Designing a minibinder against a bacterial pyrophosphokinase

A phenylalanine on a loop marks this site on 2-amino-4-hydroxy-6-hydroxymethyldihydropteridine pyrophosphokinase, an enzyme of bacterial folate synthesis. All structures and binding effects described here come from computation, not from measurement.

Target sequence: MQGETKVVNSRFCDVVIALGSNQGDRRAHLAYAISALESLFTEVRASPFVETVPEGVGGQPEFLNGVVVGLTALLPQDVMKALLEIEKERGRLRPYPGAPRTLDLDLILLGSCMFENKQVQVPHPRFRQRRFVLEPLVGIAPELVDPVTGSTMSELLSCLNRPLR

Starting binder, 79 residues: QSEISELLEQYEKMYKRNKKMFAKSKKKSHVRSFERFFNFVEKNLDGYLDEMSPEERKRYEKLMKELEKYLEELKRRVQ

Computed backbone of the complex, before any changes:
């Protein structure tokens, strides 16, 4: 559970969701997801959406990406359950690896929670290398802290921008 | 203010916000969103039932009854 830190909303902590779509009406898929998340979280803020070009060989559709920040009292596994339900509501099927992604929803952060089981890992294991997560996140919540590194989102983006030695 | 009272207050605010968001909605997707909200509120508050004061219990029972009634209203709008 949470530590002894004084909390105005004692059970509520920051939740960060990354959103992506590379199939169909991408804006409609992301808008649907944000509306669904506004029902579950309070104080919801959404970043602008940005297009990202997939790395590697061509032929893959471009992603439209964004992030949502809000407050929730949900446990990590309950957040993940909600995300999977919302994805399914937009027709996300997993018939094979690399299938089209009408909607991707990833749990990035949940307060200071560090949790992993077969279904969910928070903080997300790869978000620190993902500019398409960090840039929009810094735009709306630069001060949020990664409990694994102790760094703010601003500091993580700065590290990502730093030239190699 | 107790931890339970703060949680009840936040869910009451979220309920009012959800009602406003769905005020004239006839979309099945909004029924699903509200049902998801209702289920998680119920799950989260059920863990505190034995710890609620009589006043908190009355507040909880009122909230849950209102959520249930509104969910049924949303369901009726789509059928």
């Amino acid at each position: 559970m949470q530590g002894e830190t004084k909390v105005v909303n004692s059970r509520f902590c920051d939740v960060v969701i990354a959103l992506g779509s590379n199939q169909g009406d991408r804006r409609a898929h992301l808008a649907y997801a944000i509306s669904a998340l506004e029902s579950l979280f309070t104080e919801v803020r959404a970043s602008p959406f940005v297009e990202t070009v997939p790395e590697g060989v061509g032929g893959q559709p471009e992603f439209l990406n964004g992030v949502v920040v809000g407050l929730t009292a949900l446990l990590p596994q309950d957040v993940m359950k909600a995300l999977l339900e919302i994805e399914k509501e937009r027709g996300r099927l997993r018939p094979y690896p690399g299938a089209p992604r009408t909607l991707d929803l990833d749990l990035i952060l949940l307060g200071s929670c560090m949790f992993e089981n077969k279904q969910v890992q928070v903080p997300h294991p790869r978000f620190r290398q993902r500019r398409f997560v960090l840039e929009p996140l810094v735009g709306i919540a630069p001060e949020l802290v990664d409990p694994v590194t102790g760094s703010t989102m601003s500091e993580l983006l700065s590290c990502l921008n730093r030239p190699l030695r | 203010q107790s931890e339970i009272s703060e949680l009840l207050e936040q869910y009451e605010k979220m309920y009012k916000r959800n009602k406003k968001m769905f005020a004239k909605s006839k979309k099945k997707s909004h029924v699903r969103s509200f049902e998801r909200f209702f289920n998680f509120v119920e799950k989260n508050l059920d863990g505190y039932l034995d710890e609620m004061s009589p006043e908190e219990r009355k507040r909880y029972e009122k909230l849950m009854k209102e959520l249930e009634k509104y969910l049924e209203e949303l369901k009726r709008r789509v059928q």

The binder's first helix surrounds that phenylalanine, target Phe12, with Leu7, Gln10, Tyr11 and Met14. Its second helix faces target helices bearing Leu40, Asp78, Glu85 and Glu89. Each round makes one swap in the working design, the best binder so far.

1. Problem: What follows from changing methionine 21 to arginine in the first helix? Solution: The swap is predicted to be beneficial and is kept. Methionine only rests against target Glu38. Arginine keeps that contact, adds a salt bridge to it, and hydrogen-bonds to target Ser39 and to the side chain and backbone of Ser35. These gains appear to outweigh the hydrogen bonds that binder Asn18 and Ser33 lose with the target's Ser39 side chain.

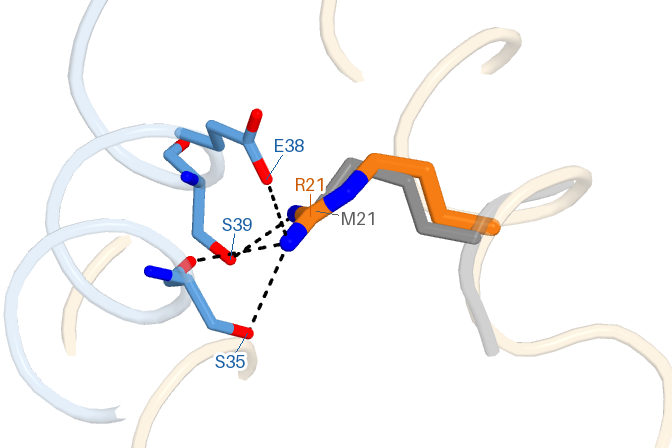
Methionine 21 (gray) to arginine (orange), with target Ser35, Glu38 and Ser39 in blue. Here and below, any dashes link polar atoms that lie close in one sampled model; a bond that most other predictions lack is treated as absent in the text.

2. Problem: How does the first helix take glutamine 10 to aspartate? Solution: This variant is predicted to bind far worse and is dropped. Glutamine lies against target Phe12, whereas aspartate leaves no reliable placement for the binder. A shorter, charged side chain probably makes a poor neighbour for the aromatic ring.

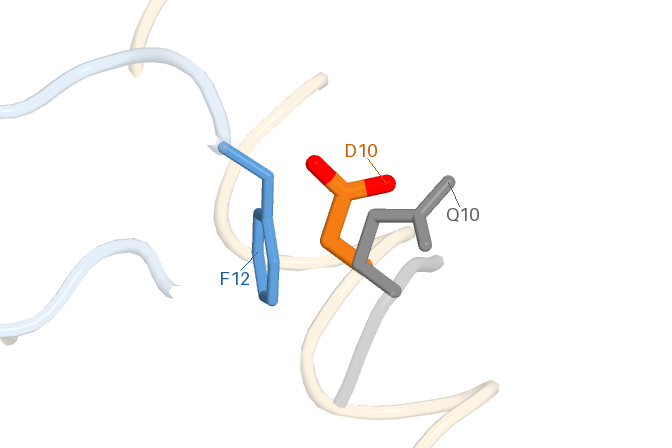
Glutamine 10 to aspartate, beside target Phe12.

3. Problem: What does tyrosine 48 to asparagine do in the second helix? Solution: It is predicted to be advantageous and joins the working design. Tyrosine grazes target Val8, and asparagine only skims Val8, Asn9 and Ser10. Nearby, however, binder Asn44 gains a hydrogen bond to the backbone of target Asn9, so the benefit may be indirect.

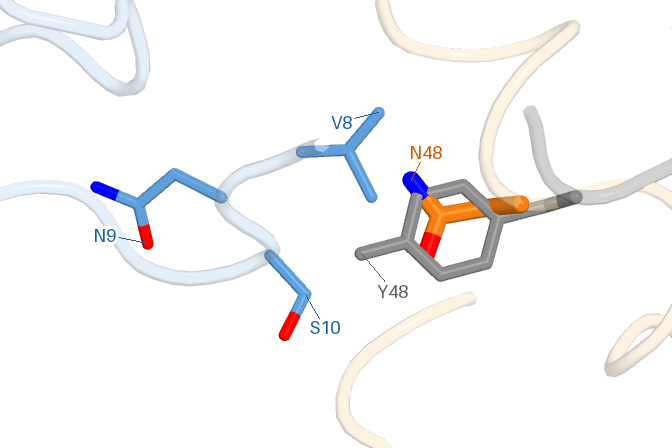
Tyrosine 48 to asparagine, near target Val8, Asn9 and Ser10.

4. Problem: How does serine 33 to methionine fare in the second helix? Solution: Predicted binding is much worse, so serine stays. Serine sits lightly against target Ala36 and Ser39. With methionine the binder docks differently, and this residue meets target Cys13, Leu71, Thr72 and Ala73. The original arrangement may lack room for the longer side chain.

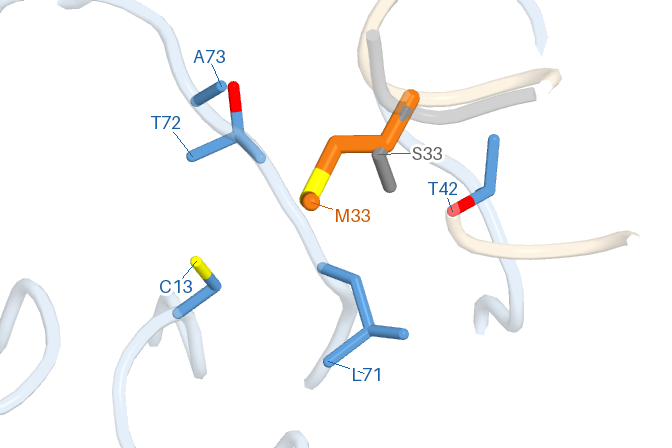
Serine 33 to methionine, with the old binder laid onto the new pose by target Cys13, Leu71, Thr72 and Ala73.

5. Problem: What comes of arginine 36 to isoleucine, one turn further along? Solution: The swap is predicted to be severely damaging and is discarded. Arginine contacts target Leu40 and Ala82 and forms salt bridges with Glu85 and Glu89. Isoleucine cannot pair with either acid, which may be why no dependable complex emerges.

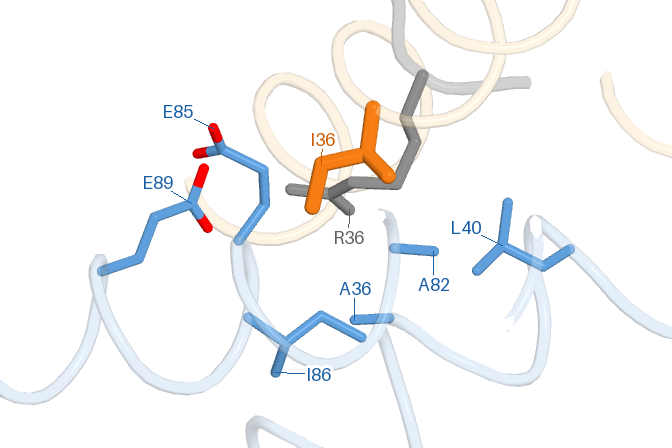
Arginine 36 to isoleucine, with target Leu40, Ala82, Glu85 and Glu89.

6. Problem: What is the effect of phenylalanine 40 to leucine in the second helix? Solution: It is predicted to be neutral, and phenylalanine remains. In the working design the ring leans on target Leu74. Leucine touches target Leu40, Leu74 and Asp78, while binder Asn44 gains a hydrogen bond to the backbone of target Ala73. Either hydrophobic side chain seems to suit this patch.

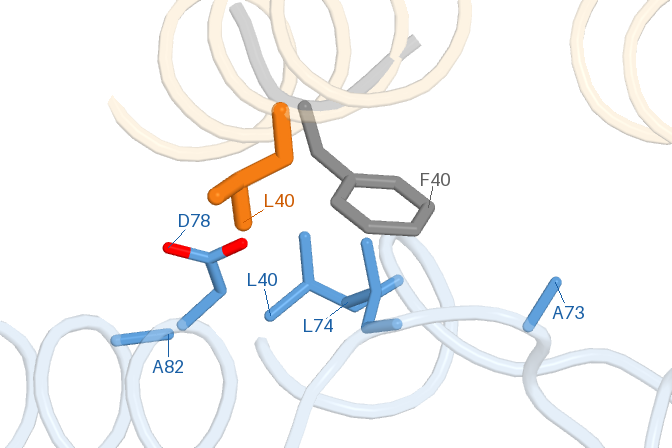
Phenylalanine 40 to leucine, among target Leu40, Ala73, Leu74 and Asp78.

7. Problem: How does leucine 7 to tyrosine play out in the first helix? Solution: The change is predicted to be strongly deleterious and is not kept. Leucine nestles against target Ser10 and Phe12, whereas tyrosine meets Phe12 and Ala73. Binder Lys43 stops packing against target Asp78, and binder Asn44 loses its bond to target Asn9. The bulkier ring may therefore disturb the second helix's fit too.

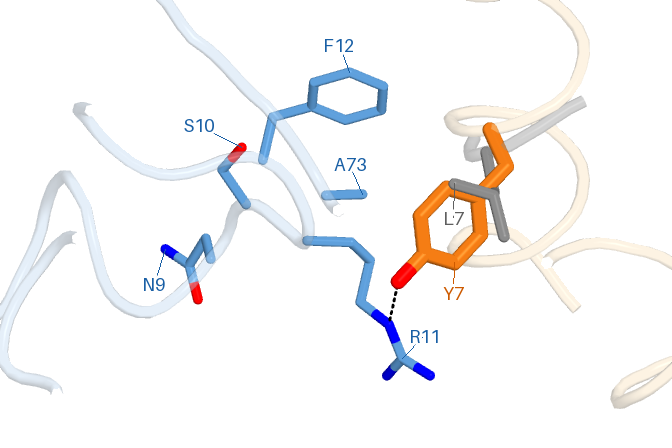
Leucine 7 to tyrosine, with target Asn9, Ser10, Phe12 and Ala73.

8. Problem: What happens with phenylalanine 22 to glutamine in the first helix? Solution: The variant is predicted to bind worse and is set aside. Both side chains merely brush target Ser39, so the contacts do not explain the result. Phenylalanine might help support the binder's own fold.

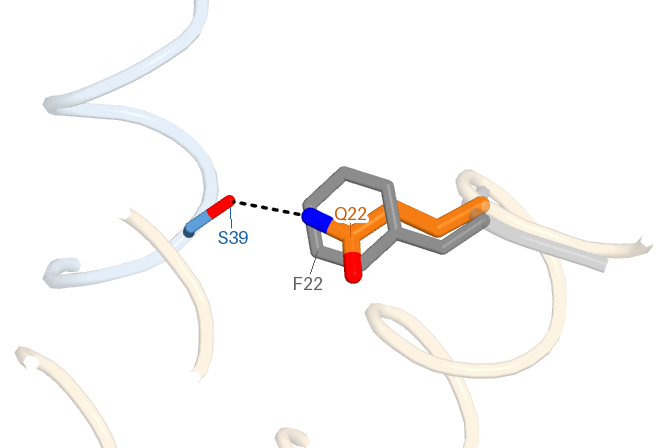
Phenylalanine 22 to glutamine, near target Ser39.

9. Problem: How does the second helix take arginine 32 to isoleucine? Solution: The swap is predicted to be tolerated, with no clear gain, so arginine stays. Arginine hydrogen-bonds to target Tyr32 and forms a salt bridge with Glu89, while isoleucine scarcely reaches Glu89. Those polar links apparently add little, perhaps because water competes for them.

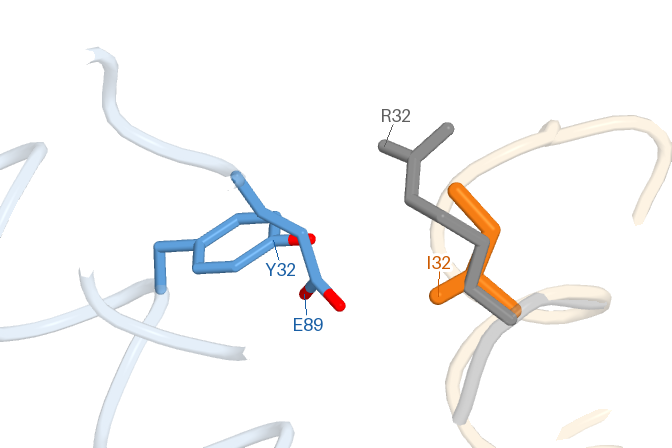
Arginine 32 to isoleucine, beside target Tyr32 and Glu89.

10. Problem: What does arginine 21 to glutamine do in the first helix? Solution: It is predicted to be highly damaging, and arginine is retained. The salt bridge to target Glu38 and the hydrogen bonds to Ser35 and Ser39 give way to faint contact with Ser35 and Glu38. Since methionine also trails arginine, reach combined with positive charge probably matters here.

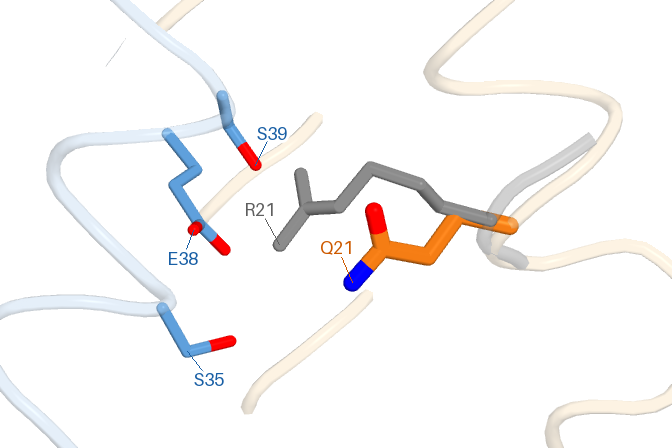
Arginine 21 to glutamine, with target Ser35, Glu38 and Ser39.

11. Problem: What follows from asparagine 48 to valine in the second helix? Solution: Binding is predicted to worsen, so asparagine stays. Its light contacts with target Val8, Asn9 and Ser10 become a glancing one with Arg11, and binder Asn44 loses its bond to the target's Asn9 backbone. Neither tyrosine nor valine supports that bond, which may explain the preference for asparagine.

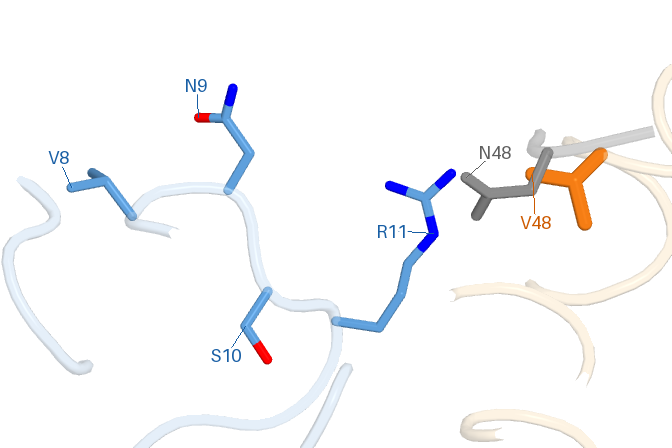
Asparagine 48 to valine, near target Val8, Asn9, Ser10 and Arg11.

12. Problem: How does phenylalanine 37 to leucine fare in the second helix? Solution: It is predicted to be deleterious and is dropped. Both residues make only marginal contact with target Ser39 and Leu40. Elsewhere, binder Asn18 shifts its hydrogen bond from the backbone of target Ser39 to the side chain, binder Arg21 loses packing against target Glu38, and binder Asn44 gains a bond to the target's Ala73 backbone. The ring may help position other interface residues.

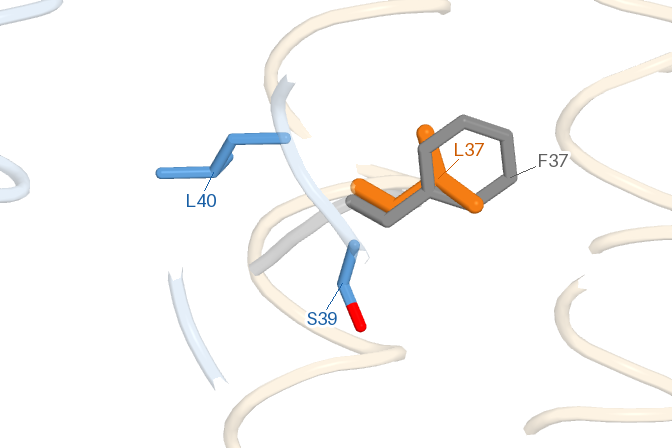
Phenylalanine 37 to leucine, beside target Ser39 and Leu40.

13. Problem: What comes of asparagine 39 to arginine in the binder's second helix? Solution: This variant is predicted to bind better and becomes the working design. Asparagine has no lasting contact with the target, but arginine forms a salt bridge with target Glu85. Its length and charge seem well matched to this acidic helix.

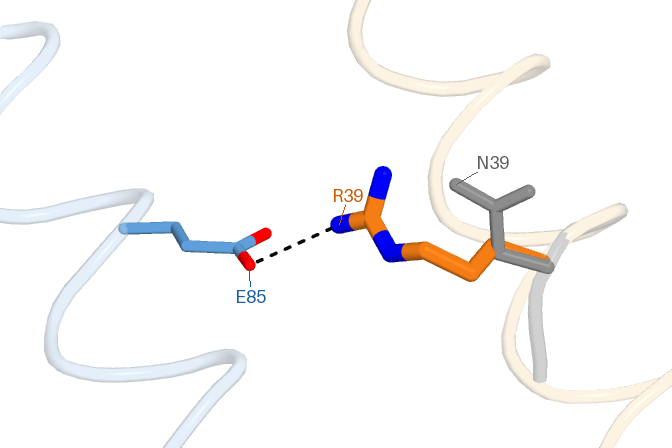
Asparagine 39 to arginine, with target Glu85.

14. Problem: What is the effect of aspartate 50 to glutamate in the second helix? Solution: The prediction is neutral, and aspartate remains. Neither residue consistently reaches the target and the charge is the same, so the interface probably feels little difference.

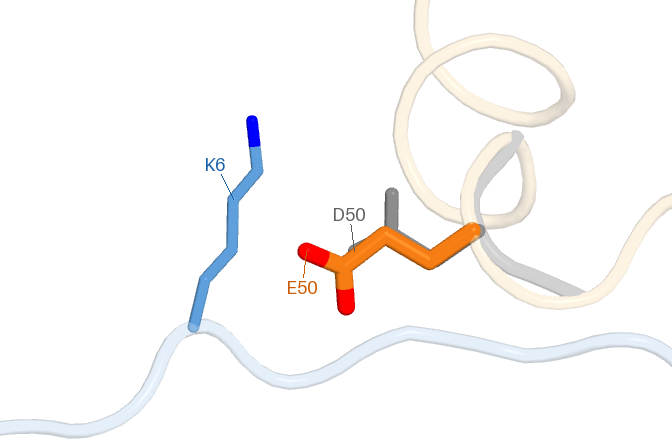
Aspartate 50 to glutamate, with target Lys6.

15. Problem: What happens with arginine 36 to alanine in the second helix? Solution: The variant is predicted to bind far worse and is discarded. Alanine removes the side chain that touches target Ala82 and pairs with Glu85 and Glu89, and the binder can no longer be placed with confidence. Small alanine and bulkier isoleucine both fare badly, which points to the lost salt bridges.

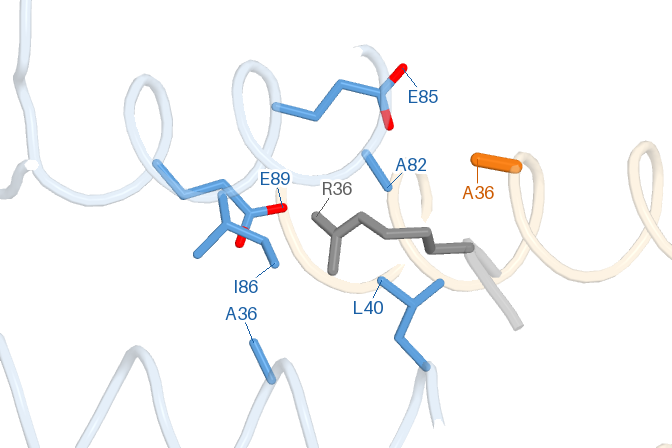
Arginine 36 to alanine, with target Ala82, Glu85 and Glu89.

16. Problem: How does arginine 39 to glutamine play out in the second helix? Solution: It is predicted to be damaging, so arginine stays. The salt bridge to target Glu85 disappears, and glutamine finds no stable partner on the target. Both neutral amides trail arginine, suggesting that a long, positive side chain supplies the benefit.

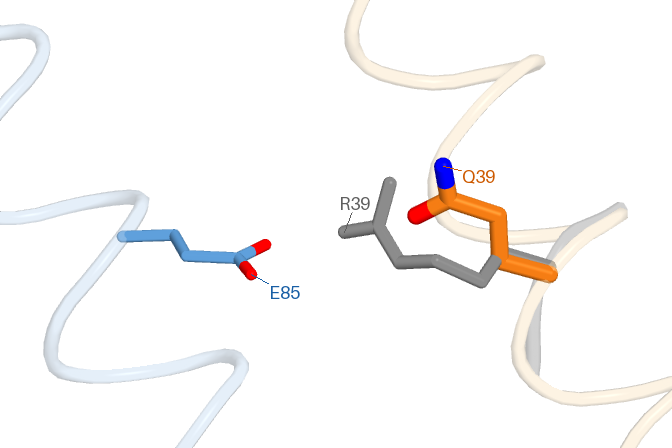
Arginine 39 to glutamine, with target Glu85.

The best design overall carries methionine 21 to arginine, asparagine 39 to arginine and tyrosine 48 to asparagine. It is predicted to bind far better than the start, and its interface is modelled with confidence.

Final binder: QSEISELLEQYEKMYKRNKKRFAKSKKKSHVRSFERFFRFVEKNLDGNLDEMSPEERKRYEKLMKELEKYLEELKRRVQ

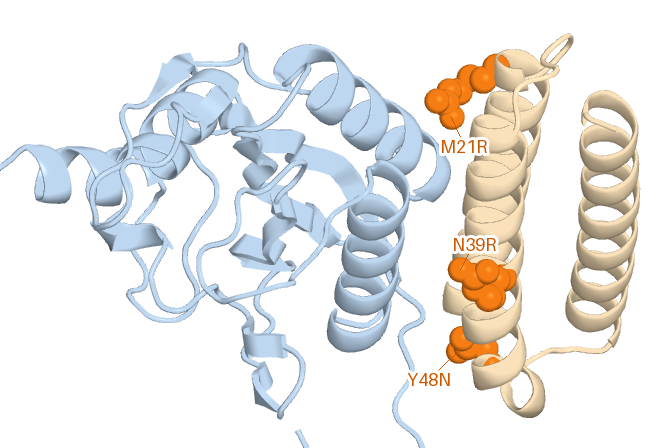
The final complex, with the target pale blue, the binder pale orange and the side chains that differ from the start as orange spheres.

Against this target, the predictions favor long, positive side chains facing the acidic helices. Binder Arg21 engages target Glu38, Ser35 and Ser39, binder Arg36 spans target Glu85 and Glu89, and binder Arg39 also pairs with Glu85. Not every salt bridge counts equally, since binder position 32 accepts isoleucine.

Beside target Phe12, the predictions favor leucine at binder position 7 and uncharged glutamine at 10. Near target Leu74, binder position 40 can hold either phenylalanine or leucine. Lightly contacting binder residues matter too, with small serine preferred at 33, phenylalanine at 22 and 37, and asparagine at 48. The swaps to avoid, by these predictions, are those that neutralize 21, 36 or 39, add bulk at 7 or 33, put aspartate at 10, remove the rings at 22 or 37, or place tyrosine or valine at 48.